# Mutations in a minibinder against the TipAS antibiotic-recognition domain-containing protein

The target is the TipAS antibiotic-recognition domain-containing protein from Actinomycetota.

Target sequence: MKDSEVFEGADDVQQEKWERDLIEKYPESASHVAESKQRMSGWSKEDVVLIQKELAEIDARLVELIDAGVEPEDSRTQDVIADHFRWVSQFWSPNAEAYVALGDMYNESPDFLERFNGIHPKLAPFQRDAMAHYALNALINE

Starting binder sequence: MSALFILLLEFVFILYEKNGMTPEEQWELIKIAKEMYDETGGDPSQYKSIKIQLVEEFKKLKK

A model of the two together, with the target as the first chain:
Amino acid sequence: MKDSEVFEGADDVQQEKWERDLIEKYPESASHVAESKQRMSGWSKEDVVLIQKELAEIDARLVELIDAGVEPEDSRTQDVIADHFRWVSQFWSPNAEAYVALGDMYNESPDFLERFNGIHPKLAPFQRDAMAHYALNALINE
Amino acid sequence: MSALFILLLEFVFILYEKNGMTPEEQWELIKIAKEMYDETGGDPSQYKSIKIQLVEEFKKLKK
């Protein structure tokens, strides 16, 4: 089977490395484990559709800010990132360091970077910078 | 869950965007990802094999 022809880029080993490093280094925080497990136990098809739509809407809001010349550190951008952090927190509760690493991984994993570039050429680095700012200013004391 | 599961979830969304999945197909793959995540205990070494399995299951769904 030729998975690399359909779904993988040339740097498959490197992609696994970045993603695996994130997975291994940043386990889920204890404060969110019970909430995460309970949330998944009653999921339906409609929940999956909504979760995917929420992420797409976050992307669209960031693109609007990029096109308007708004900076990653701007309060408008940070409001969107707070929604992204809440979206992530449904499944995993990263601390500040882990949230920064997630944004870095979006830029370094070929599959993820290709996805972001397909939406907007500036989205991946913009979101990474915005996530790093959010981590420093909203998450650092956690 | 863990970072492993969120990456699997986003991988299914990537497959959706690239291949035009129906919501039903997306839901089937998410259920499979959750099942494999539970079976492996969230073992990071299983990430690539789970992604490969999800691609195989998607191909079965597309007839």

All structures and binding changes described here are computed predictions, not laboratory measurements.

## Phenylalanine 11 to methionine, glutamate 17 to glutamine, valine 55 to proline

These mutations greatly loosen the starting binder's predicted grip. In binder helix 1, Phe11 originally grazes target Asp111, and Glu17 forms a salt bridge with target Arg115. Binder Val55 makes no lasting target contact. The mutant cannot be placed reliably, perhaps because glutamine removes the charge or proline distorts helix 3. The starting design remains the current lead.

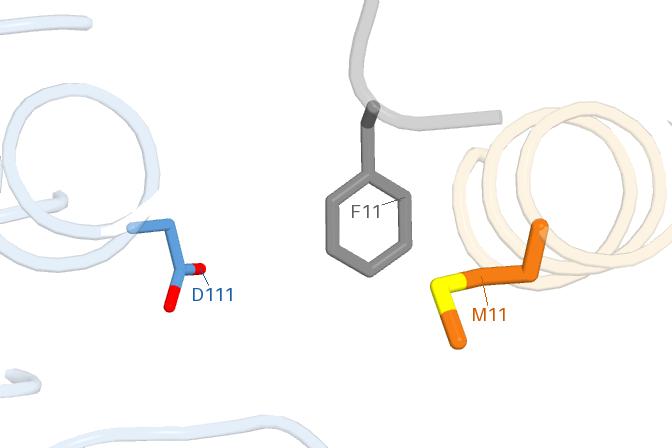
Phenylalanine 11 to methionine near target Asp111, overlaid on the earlier pose, with the old side chain gray, the new orange and the target blue. Throughout, dashed lines are the polar contacts of just the one model drawn; the text goes by what most predictions agree on, which may be fewer bonds.

## Leucine 4 to phenylalanine, leucine 7 to tyrosine, phenylalanine 13 to methionine

Modelled with the target, this mutant seems a far weaker binder, and its position is uncertain. Along helix 1 of the current lead, Leu4 touches target Ile23; Leu7 meets target Glu19, Leu22, Ile23 and Phe112; and Phe13 lies against target Ile51, Gln52, Leu55 and Trp87. The new rings may crowd the interface, or the lost ring may leave a gap.

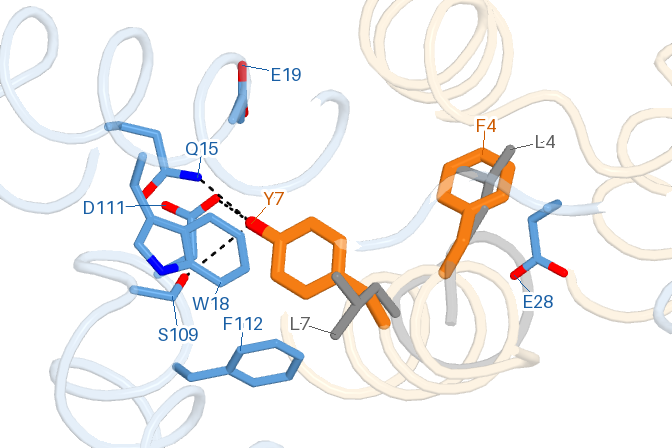
Leucine 7 to tyrosine and leucine 4 to phenylalanine, with target Trp18, Glu19 and Phe112.

## Phenylalanine 13 to arginine, glutamate 24 to tyrosine, glutamate 56 to aspartate

Predicted binding is severely impaired, and no dependable complex emerges. Arginine would bring charge into the largely nonpolar site of binder Phe13, while tyrosine removes the salt bridge from binder Glu24, in helix 2, to target Lys45. Either seems a likelier cause than shortening binder Glu56, which lacks a consistent target partner.

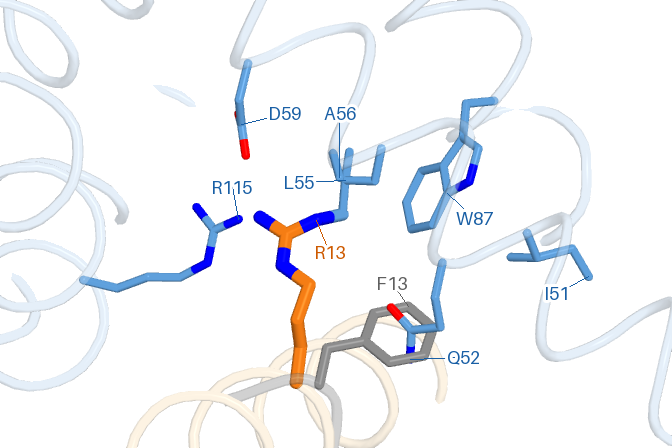
Phenylalanine 13 to arginine, with target Ile51, Leu55 and Trp87.

## Methionine 1 to leucine, glutamate 17 to histidine, lysine 48 to arginine

In this mutant, the computed interaction is weakened. Binder Met1 rests on target Met40 and Phe91 and hydrogen-bonds through its backbone to target Ser36, whereas leucine only brushes other residues. Binder His17 loses the bridge to target Arg115. In helix 3, binder Arg48 pairs with target Glu16 instead of Asp12. The losses at positions 1 and 17 plausibly outweigh this exchange.

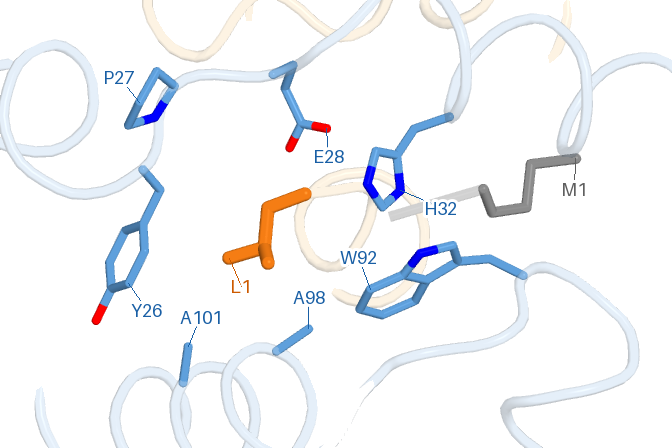
Methionine 1 to leucine near target Tyr26, Glu28 and Trp92, with the old binder overlaid on the new pose.

## Glutamate 17 to methionine

Changing glutamate 17 to methionine loosens the predicted grip and leaves the binding geometry unresolved. Methionine offers a long side chain but cannot form a salt bridge with target Arg115, suggesting that the negative charge matters here.

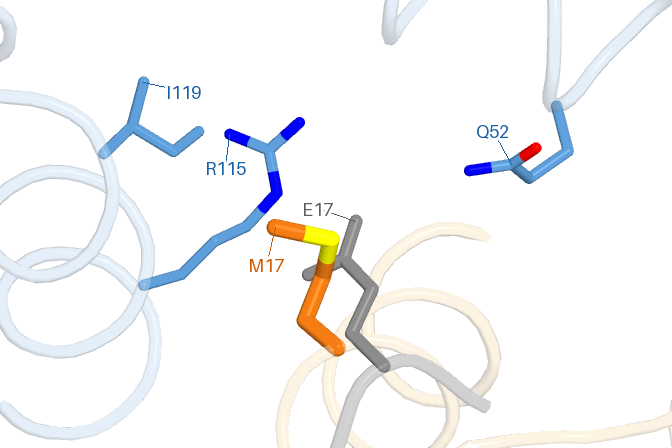
Glutamate 17 to methionine, with target Gln52, Arg115 and Ile119.

## Glutamate 10 to phenylalanine, tyrosine 16 to leucine, tryptophan 27 to glutamate

This mutant is modelled as a much weaker binder, without a settled orientation. In the current lead, Glu10 hydrogen-bonds to target Tyr106 beside Trp87 and Phe112. Binder Tyr16 touches target Gln52, and binder Trp27 covers target Ser44, Lys45 and Val48. Losing either the hydrogen bond or the aromatic packing could explain the decline.

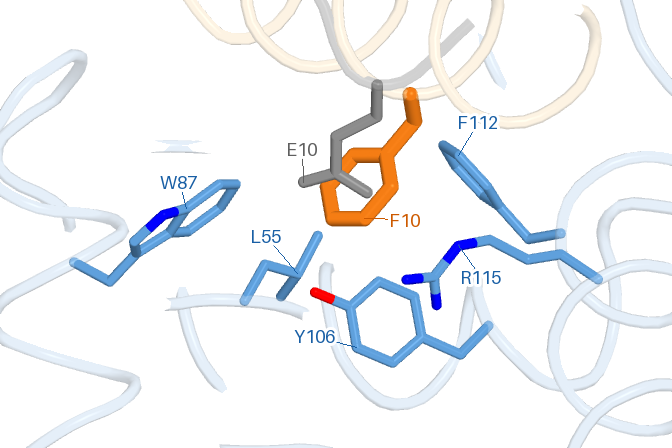
Glutamate 10 to phenylalanine, with target Trp87, Tyr106 and Phe112.

## Leucine 9 to lysine

Expected binding is sharply impaired by leucine 9 to lysine, and the mutant has no reliable placement. Binder Leu9 sits against target Trp87 and Phe91, an aromatic surface that probably suits a nonpolar side chain better than a charge shielded from water.

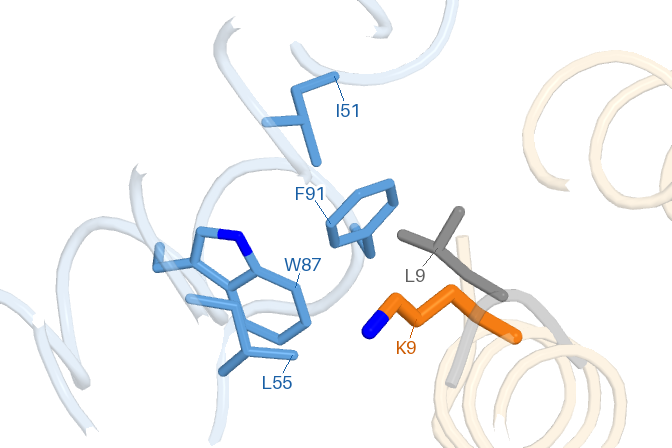
Leucine 9 to lysine, with target Trp87 and Phe91.

## Isoleucine 14 to phenylalanine

With isoleucine 14 to phenylalanine, the predicted interaction is roughly preserved. The ring keeps contact with target Arg115 and trades target Asp111 and Phe112 for Glu114. Binder Glu17 stops packing against target Arg115 and lies near the like-charged target Asp59. Gains and losses appear to cancel, and the mutation is not retained.

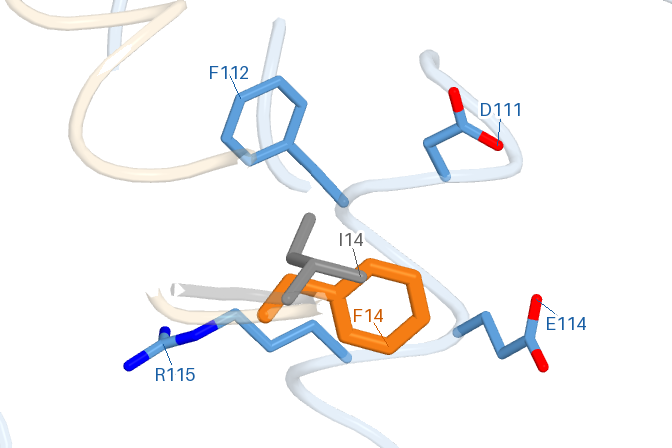
Isoleucine 14 to phenylalanine, with target Asp111, Phe112, Glu114 and Arg115.

## Alanine 3 to methionine

Changing alanine 3 to methionine tightens the predicted grip. At the start of binder helix 1, alanine touches target Ile23 and Trp92. Methionine also reaches target Tyr26, Ala101 and Leu102, apparently filling a hydrophobic pocket. Binder residues 6, 10 and 11 gain contacts with target Trp92, Leu55 and Asp111, respectively, while binder Leu7 leaves target Glu19 and Leu22. This mutant becomes the current lead.

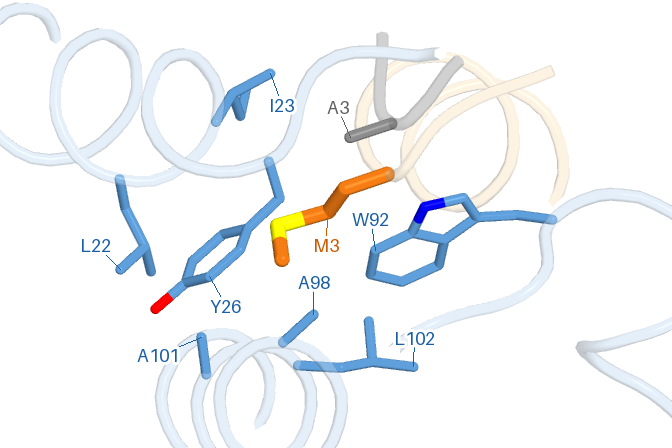
Alanine 3 to methionine, with target Ile23, Tyr26, Trp92, Ala101 and Leu102.

## Isoleucine 6 to lysine, isoleucine 30 to lysine, valine 55 to serine

In the model, this mutant seems to bind far more weakly than the current lead and adopts no clear pose. Binder Ile6 normally nestles against target Val88, Phe91 and Trp92, and binder Ile30 against target Val48. Charge probably suits neither nonpolar site, while serine at binder position 55 might destabilize helix 3.

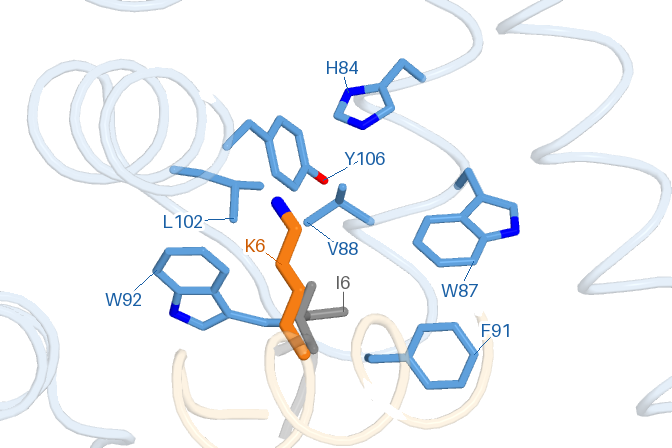
Isoleucine 6 to lysine, overlaid on the earlier pose, with target Val88, Phe91 and Trp92.

## Leucine 7 to tyrosine, phenylalanine 11 to histidine, proline 23 to tyrosine

Computed binding is greatly impaired, leaving the new contacts uncertain. In the current lead, Leu7 meets target Ile23, Met105 and Phe112, Phe11 meets target Asp111, and Pro23 meets target Val49. Tyrosine at position 7 again accompanies a large loss, consistent with crowding, although it is not tested alone.

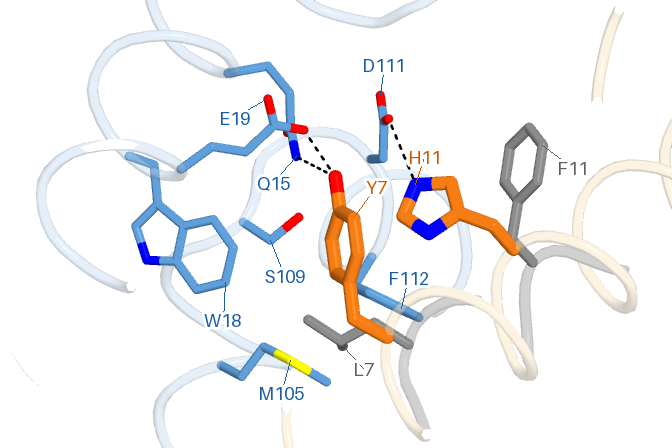
Leucine 7 to tyrosine and phenylalanine 11 to histidine, with target Met105, Asp111 and Phe112.

## Methionine 1 to phenylalanine, leucine 9 to aspartate, tyrosine 16 to glutamine

Here the predicted interaction is much weakened, with no trustworthy arrangement of the chains. Binder Asp9 would place charge against target Trp87 and Phe91, echoing the lysine mutant. Disturbed packing of binder Met1 around target Met40, or of binder Tyr16 against target Gln52, may also contribute.

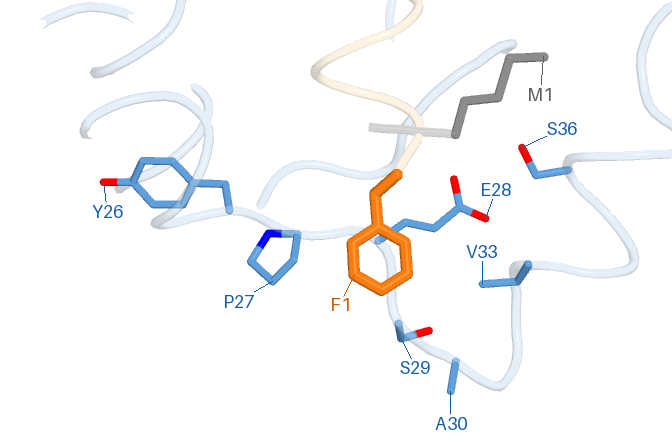
Methionine 1 to phenylalanine, overlaid on the earlier pose, with target Tyr26, Glu28 and Ser36.

## Glutamate 24 to glutamine

Changing glutamate 24 to glutamine leaves the predicted grip about as it was. Glutamine still lies against target Lys45 and replaces the salt bridge with a hydrogen bond, so this charge appears dispensable. The current lead is kept.

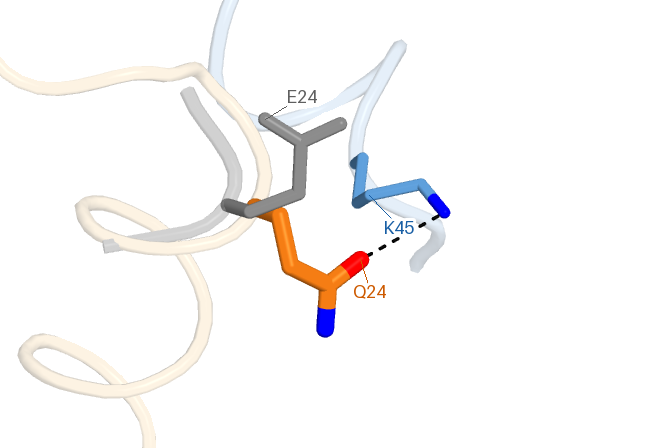
Glutamate 24 to glutamine, with target Lys45.

## Phenylalanine 5 to leucine, glutamate 10 to glutamine, glutamate 17 to lysine

Modelling suggests a far weaker binder that cannot be positioned with confidence. Leucine removes the binder ring resting on target Met40 and Phe91, and glutamine neutralizes the hydrogen-bond partner of target Tyr106. Binder Lys17 may also repel target Arg115. These effects cannot be separated.

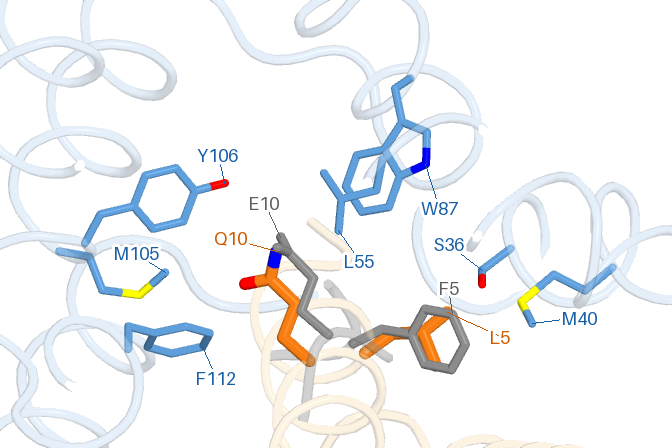
Glutamate 10 to glutamine and phenylalanine 5 to leucine, with target Met40, Trp87 and Tyr106.

## Isoleucine 14 to phenylalanine, proline 23 to aspartate, glutamine 26 to methionine

Predicted binding is improved. In binder helix 2, Gln26 touches target Val48 and hydrogen-bonds to target Gln52, whereas methionine packs across both and target Val49. Binder Asp23 keeps proline's contact with target Val49, and binder Phe14 again meets target Glu114 and Arg115. Since Phe14 alone is neutral in the starting design, the helix 2 mutations may supply the gain, though neither is isolated. All three enter the current lead.

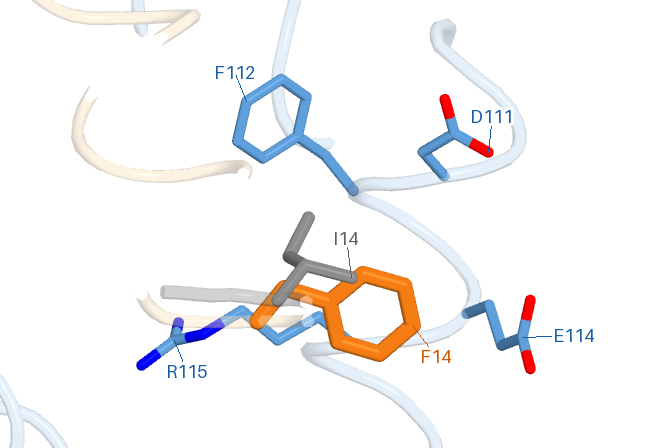
Isoleucine 14 to phenylalanine in the triple mutant, with target Asp111, Phe112, Glu114 and Arg115.

## Serine 2 to glycine, isoleucine 6 to valine, phenylalanine 58 to methionine

In this mutant, the computed interaction is strengthened. Binder Gly2 keeps the backbone hydrogen bond to target Glu28. Binder Val6 retains target Phe91 and Trp92 but loses Val88, and binder position 58, in helix 3, has no persistent target contact before or after. The contacts do not explain the gain. All three mutations are carried forward.

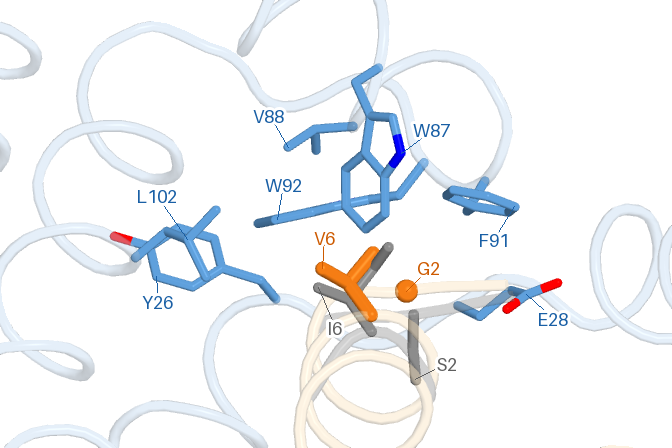
Isoleucine 6 to valine and serine 2 to glycine, with target Glu28, Val88, Phe91 and Trp92.

## The resulting design and what the predictions favor

The best design combines Gly2, Met3, Val6, Phe14, Asp23, Met26 and Met58. Its interface is confidently modelled, and its predicted binding is far better than that of the starting design.

Final binder sequence: MGMLFVLLLEFVFFLYEKNGMTDEEMWELIKIAKEMYDETGGDPSQYKSIKIQLVEEMKKLKK

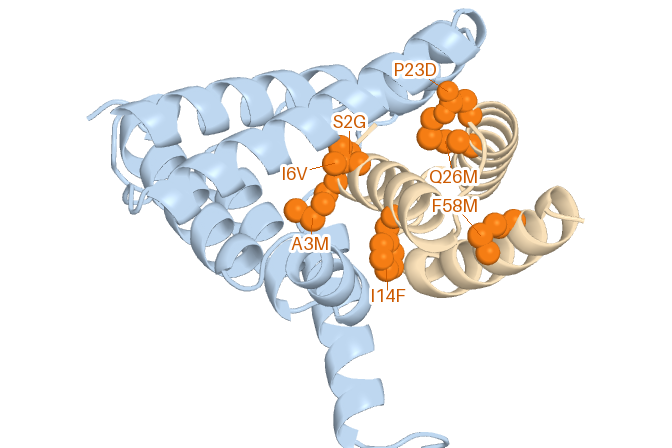
The final complex, with the target pale blue, the binder pale orange and mutated side chains as orange spheres.

The predictions favor a largely nonpolar face on binder helix 1. The clearest gain comes from a long hydrophobic side chain at position 3, reaching toward target Tyr26 and Leu102. Binder Phe5, Val6, Leu9 and Phe13 cover the region around target Trp87, Phe91 and Trp92. Binder Glu10 supplies a hydrogen bond to target Tyr106, and position 17 appears to need an acid facing target Arg115. On helix 2, binder Met26, Trp27 and Ile30 provide nonpolar cover around target Val48, while position 24 accepts glutamate or glutamine.

The predictions argue most directly against charge at binder position 9 and loss of the acid at 17. On the less certain evidence of combined mutations, they also disfavor charge at binder positions 6, 13, 27 and 30, tyrosine at 7, replacement of Glu10, and proline in the middle of helix 3.